# Antibody Fv design against a Chitinophagaceae immunity 53 family protein

The target was an immunity 53 family protein from Chitinophagaceae, possibly a single domain of it. Its site combined helical and loop residues from near both ends of the sequence with a loop from the middle.

Target sequence: MISWIEQWFFENCDGYWEHENSISIQTSDNPGWIVEIDLSNTQLQDLSIPYSVIEISDRDWIGYSVVNKKFTGVGDIFKLEKIIELFKTLVDKYTGFQ

Starting Fv: VH: EVQLQQSGPELVKPGASVKMSCKASGYSFTSAPMHWVKQKPGQGLEWIGYIAPYQGDTKYNEKFKGKATLTSDKSSSTAYMELSSLTSEDSAVYYCARGNYLRYWGQGTLVTVSA VL: DIVMTQSPATLSVTPGDRVSLSCRASQSIGNRLHWYRQKSHESPRLLIKYANIKISGIPSRFSGSGSGSDFTLSINSVEPEDVGVYYCQNTYDTLRTFGSGTKLEIK

This is the structural model for those sequences.
């Protein structure tokens, strides 16, 4: 997953976009992860997905949203890779759609 | 604002080499790859390769391996392309273009190979 | 090698006409298709990236559609300034092949 998101970011680099768009990964107080990915001037810029979460237990949960041209993924301490996989799924789904 | 300024036209003999430059301004030179594109007079566009200036990685169109050599100088924010063993088939305008979908283009460098 | 086929080779139109330029890849390339316009004696200019994302500053009359192997650049109402050669480019593979171009001209 790490090399996949590196390649996705590189493919969007044009000498300007990468200075206006970032990826952030932070820990949260739950504990858990928060992953934010700027989507301006990408295929996903007009995508709108309200926040949703799948919670199996206090220690097994994952959620995401796409709002205001930003992907936000959240999850428990073992979900960092899964959040990135979720983002990849969105990118793959909207690649080539009409 | 991103700008790409290329070196001036070249008149060279068959068998010689030529090295041209592409200077980037406006943003960090190392944040995006520099691509090179060939256009023969009255013809279409042909991708040559790119250089990723931070790590210096290059990728070439197989047709240009051994013909083109891509380098860069981070301190001057300049990418270079050298063409070797020139023939009349190498007479063209050569563009530099920045980013993987060629967002910003230089003005082109005309190379004329003449006996 | 992925071959990019553009049609028609030349398109002669009257201002105000709606036009469609075709670009076809020899195999599926997903959305890794970009459109450029080159006016006479100028560098190419990026119009649309990734099949349908219009670049900032490109007029609203331009749009892109398609995915996989069949792509279309549409100009809703052609203006005299749109004269030039239009190229598509595949960036799915390592050859990053351009199409042969469609020349748009005014009758």

Binder residues are marked HC (heavy chain) or LC (light chain), and unmarked residues are the target's. Numbering is sequential along each chain. Initially, the HC loops lay along F10 to H19, while the LC reached E11, N41 to Q43, and T95. All structures and binding outcomes were computed, not measured.

## 1. HC Y101H and LC N31Q

HC Y101H with LC N31Q was flagged as probably looser than the running best, the starting design. In CDR-H3, the tyrosine had hydrogen-bonded to D14 and the N12 backbone, whereas the shorter histidine only rested against N12. In CDR-L1, glutamine lost the asparagine's hydrogen bond to Q43. Either edit could have been responsible.

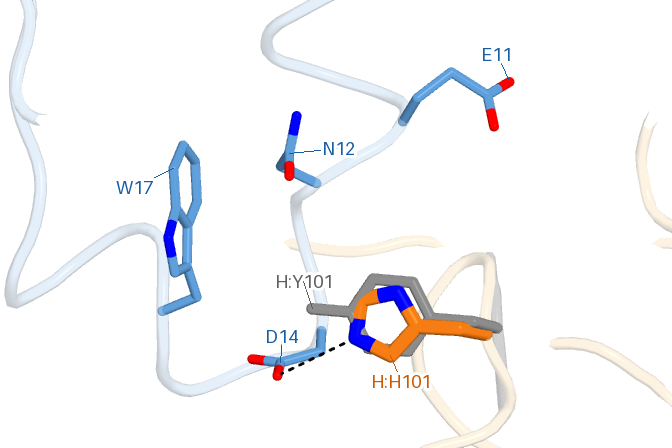
HC Y101H near E11, N12, D14 and W17, with the old side chain gray, the new one orange and target residues blue. Throughout, dashed lines are the polar contacts of just the one model drawn; some don't hold up in repeat predictions, and the text doesn't count them.

## 2. HC R103Y

In terms of predicted binding, HC R103Y was a large step backward from the running best. The CDR-H3 arginine had lain against D14, and the variant could not be placed reliably on the target. A rigid ring may fit poorly beside this aspartate.

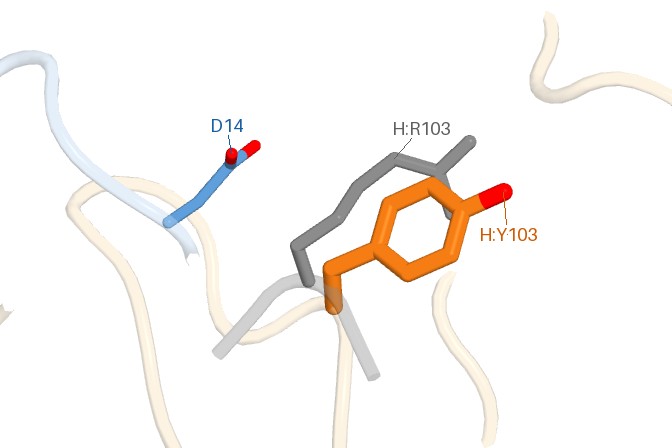
HC R103Y beside D14.

## 3. HC Y101W and LC I53Q

According to the structural model, HC Y101W with LC I53Q sharply decreased binding. The edits removed a tyrosine hydrogen-bonded to N12 and D14, and a CDR-L2 isoleucine touching T42 and Q43. No dependable complex emerged, and their effects could not be separated.

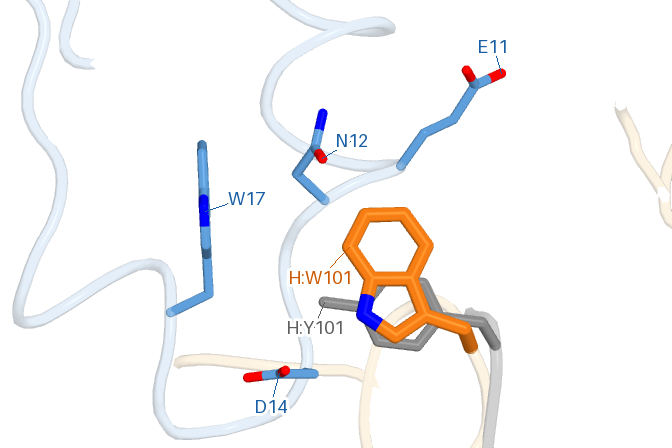
HC Y101W laid onto the earlier design's pose, near E11, N12, D14 and W17.

## 4. HC A32R

For HC A32R, predicted affinity was severely compromised. The CDR-H1 alanine had nestled against C13 and D14, and the variant's binding position was uncertain. Despite the nearby negative charge, there was probably too little room for arginine.

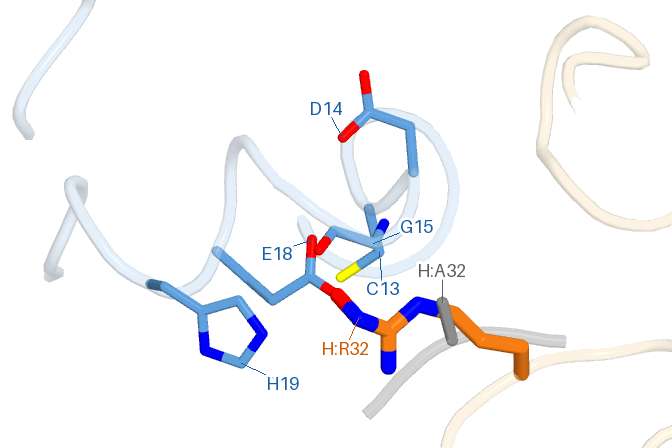
HC A32R near C13, D14, G15, E18 and H19.

## 5. LC G30Y and LC Y50W

With LC G30Y and LC Y50W, modelled engagement with the target likely intensified. The CDR-L1 glycine had made no lasting contact, while tyrosine reached T95 and G96. In CDR-L2, tryptophan traded a hydrogen bond to the E11 backbone for packing against Q43. The added aromatic surface plausibly outweighed the lost contacts, and both edits were carried forward.

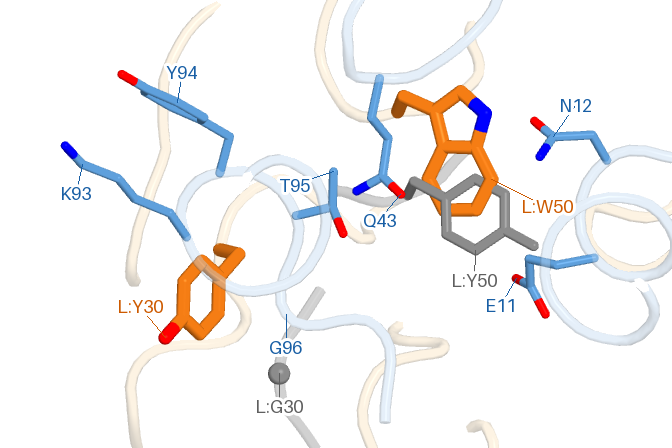
LC Y50W and LC G30Y near E11, N12, Q43 and K93 to G96.

## 6. HC G99R

HC G99R was flagged as probably far looser than the running best. The CDR-H3 glycine had only grazed C13 and D14, and the variant yielded no trustworthy pose. A long side chain may have crowded this target loop.

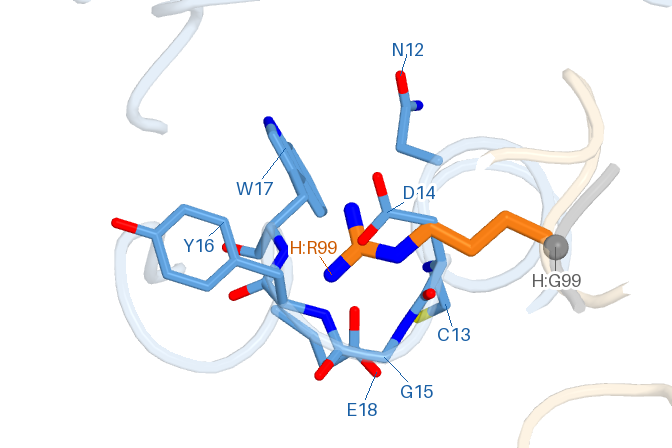
HC G99R laid onto the earlier design's pose, near N12 to E18.

## 7. HC P53A

In terms of predicted binding, HC P53A was an improvement over the running best. Neither residue at this CDR-H2 position touched the target consistently, so any effect was presumably indirect, perhaps through a less constrained loop. HC Q55 gained contact with F10, HC V2 with G15 and HC R103 with Y16, while HC N100 lost its hydrogen bond to the F10 backbone. The edit was kept.

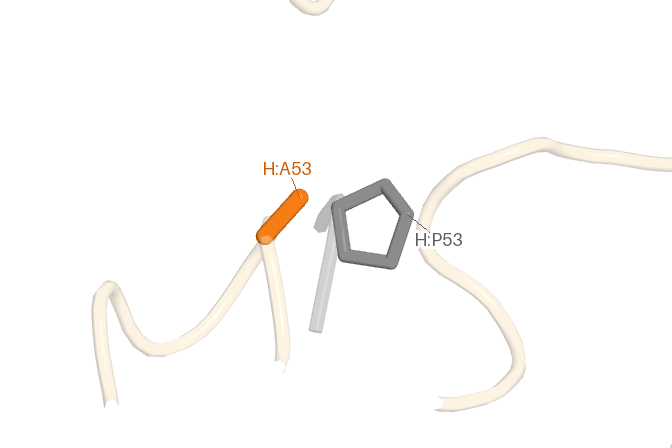
HC P53A, with no target residue close enough to draw.

## 8. HC Y27F and HC R103K

According to the structural model, HC Y27F with HC R103K greatly decreased binding. In CDR-H1, phenylalanine retained contact with G15 and H19 and added Y16. Lysine preserved the salt bridge that the arginine now made with D14, but lost Y16. Although some contacts shifted elsewhere, these changes did not explain so large a drop.

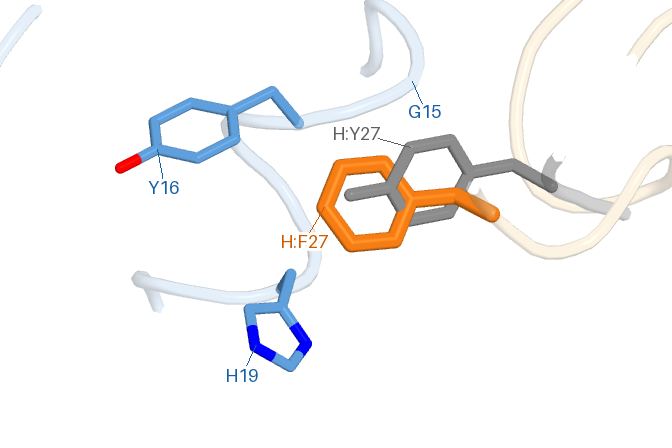
HC Y27F near G15, Y16 and H19.

## 9. HC R98L

For HC R98L, predicted affinity was improved. At the base of CDR-H3, arginine had only brushed D14 and G15. Leucine settled against D14, and HC Y104 gained contact with G15. A compact nonpolar side chain apparently suited this spot better than a long charged one, and the edit joined the running best.

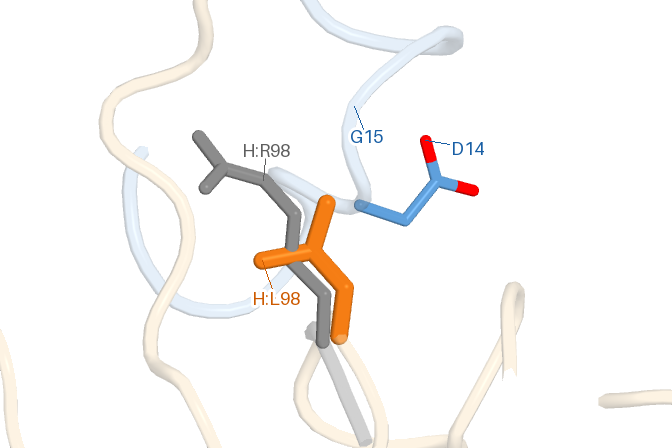
HC R98L beside D14 and G15.

## 10. LC Y30L

With LC Y30L, modelled engagement with the target likely faded a great deal. Tyrosine had covered Y94, T95 and G96, while leucine reached only G96. Some CDR-H3 contacts also disappeared. This patch seemed to need the breadth of a ring, beyond mere hydrophobicity.

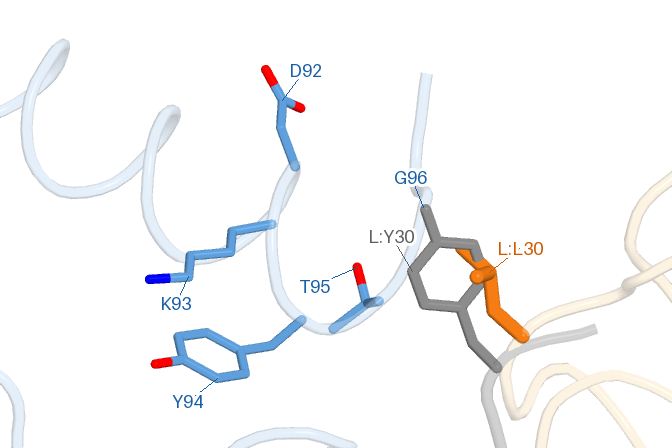
LC Y30L near D92 to G96.

## 11. HC S28A and HC G99A

HC S28A with HC G99A was flagged as probably indistinguishable from the running best. The CDR-H1 serine's faint contacts with G15 and H19 vanished. HC A99 met D14, but HC A32 and HC L98 lost it, suggesting that packing was merely redistributed. Neither edit was kept.

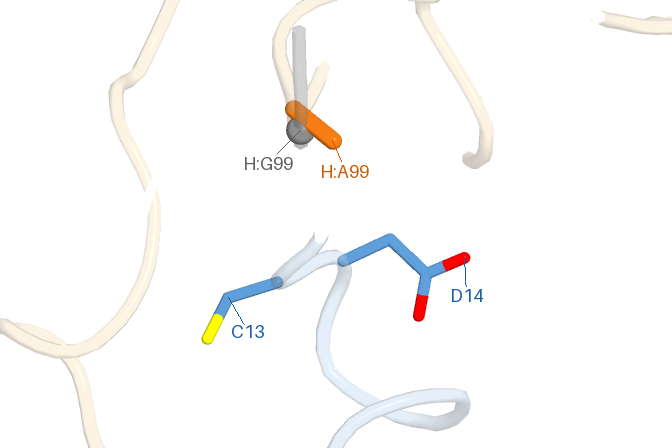
HC G99A beside C13 and D14.

## 12. HC S28A

In terms of predicted binding, HC S28A alone was neither a gain nor a loss relative to the running best. Only the marginal contacts with G15 and H19 went, so the serine hydroxyl probably contributed little.

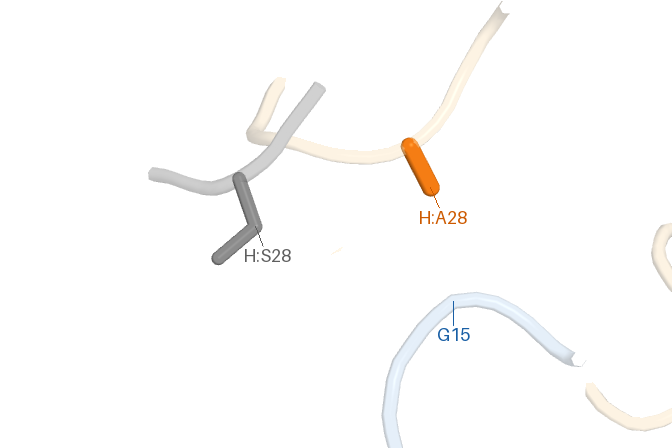
HC S28A near G15, with the old binder laid onto the new pose.

## 13. HC G99A

According to the structural model, HC G99A alone left binding essentially unaffected. Alanine again took over contact with D14 from HC A32 and HC L98, and HC N100 lost its hydrogen bond to the E11 backbone. The position appeared to have room for a methyl group, though not for arginine.

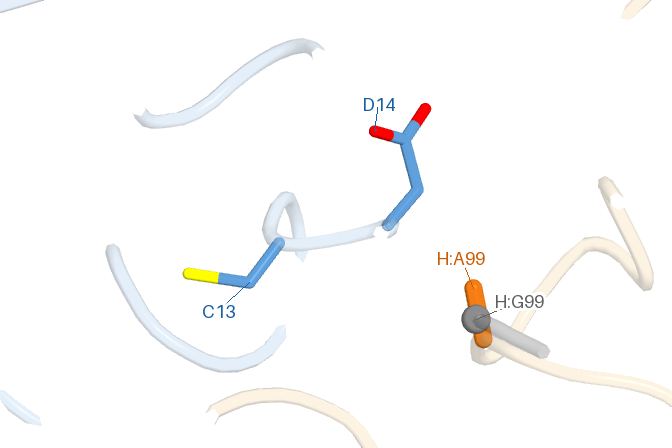
HC G99A next to C13 and D14.

## 14. HC L98P

For HC L98P, predicted affinity was compromised. Proline scarcely reached D14, where leucine had packed, and HC A32 and HC A52 lost contact with D14 and F10, respectively. Its shorter reach or constrained backbone may have unsettled the neighbouring loops.

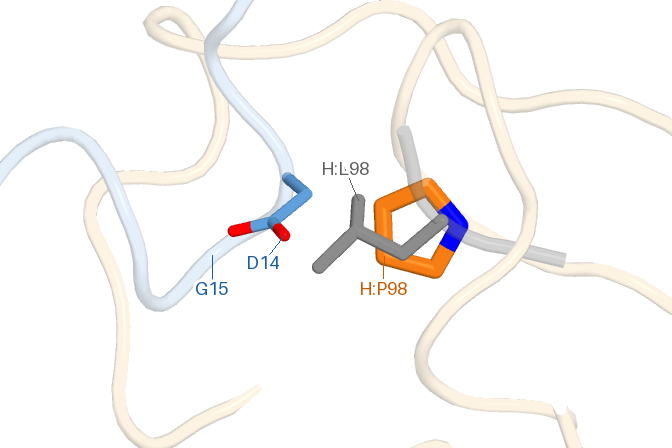
HC L98P beside D14 and G15.

## 15. HC N100V and HC Y101T

With HC N100V and HC Y101T, modelled engagement with the target likely remained steady. Both CDR-H3 residues became marginal contacts, giving up hydrogen bonds to D14 and the backbones of E11 and N12. A new salt bridge from LC K49 to D14 and a hydrogen bond from LC N31 to the Q43 backbone may have compensated. The pair was not kept.

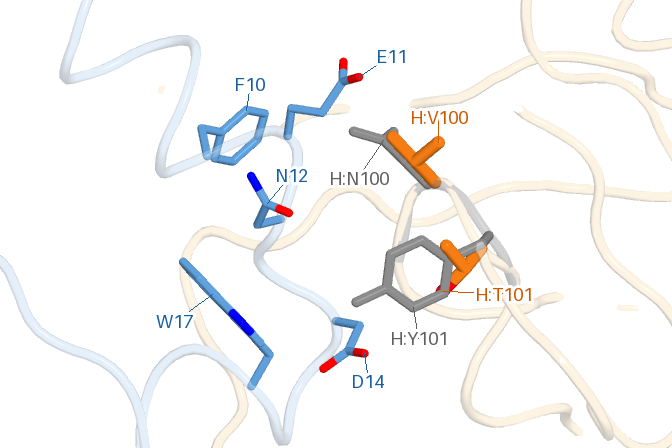
HC Y101T and HC N100V near F10, E11, N12, D14 and W17.

## 16. HC L98D and HC Y104F

HC L98D with HC Y104F was flagged as probably looser than the running best. Aspartate still touched D14, setting like charges together. At the end of CDR-H3, phenylalanine contacted Y16 where tyrosine had contacted G15, and HC R103 lost Y16. Repulsion was a plausible cause, but neither edit was tested alone.

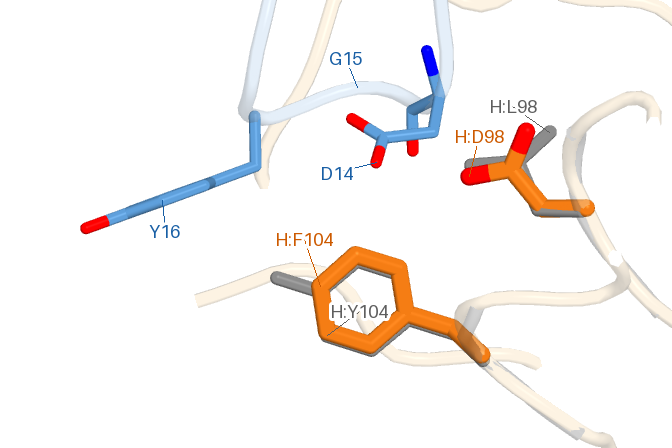
HC Y104F and HC L98D near D14, G15 and Y16.

## 17. HC R103S

In terms of predicted binding, HC R103S was level with the running best, which stayed unchanged. Serine gave up the Y16 contact and replaced the D14 salt bridge with a hydrogen bond. A small polar partner therefore seemed sufficient, even without positive charge.

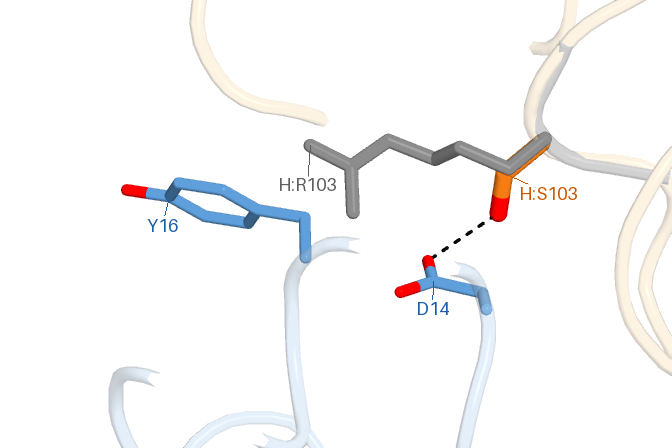
HC R103S beside D14 and Y16.

## Best design and what the target favors

The best design came from trial 9 and carried LC G30Y, LC Y50W, HC P53A and HC R98L. Its interface was modelled with confidence, and its predicted binding was far better than the starting design's.

Final Fv: VH: EVQLQQSGPELVKPGASVKMSCKASGYSFTSAPMHWVKQKPGQGLEWIGYIAAYQGDTKYNEKFKGKATLTSDKSSSTAYMELSSLTSEDSAVYYCALGNYLRYWGQGTLVTVSA VL: DIVMTQSPATLSVTPGDRVSLSCRASQSIYNRLHWYRQKSHESPRLLIKWANIKISGIPSRFSGSGSGSDFTLSINSVEPEDVGVYYCQNTYDTLRTFGSGTKLEIK

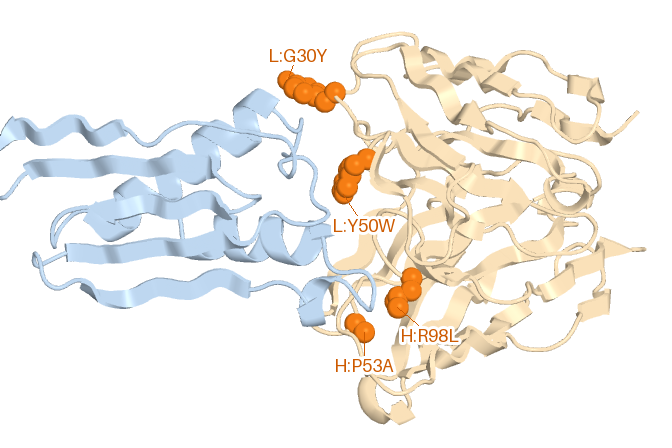
The final complex, with the target pale blue, the binder pale orange and side chains that differ from the start as orange spheres.

Around C13 and D14, the predictions favored small residues at HC 32 and HC 99, leucine at HC 98, and arginine or serine at HC 103. HC Y101 hydrogen-bonded to N12 and D14, although threonine was tolerated there alongside HC V100. Away from direct contact, alanine was preferred to proline at HC 53.

On the LC, the predictions favored tyrosine at LC 30 across Y94 to G96. Tryptophan at LC 50 lay against T42 and Q43, but was tested only together with that tyrosine. LC N31 hydrogen-bonded to Q43, and LC R32 formed a salt bridge with E11.

The predictions argued against arginine at HC 32 or HC 99, tyrosine at HC 103, proline at HC 98 and leucine at LC 30. Histidine or tryptophan at HC 101, lysine at HC 103 and aspartate at HC 98 were also suspect, though each appeared only in a paired edit. Overall, fit around the acidic D14 seemed to matter more than added positive charge.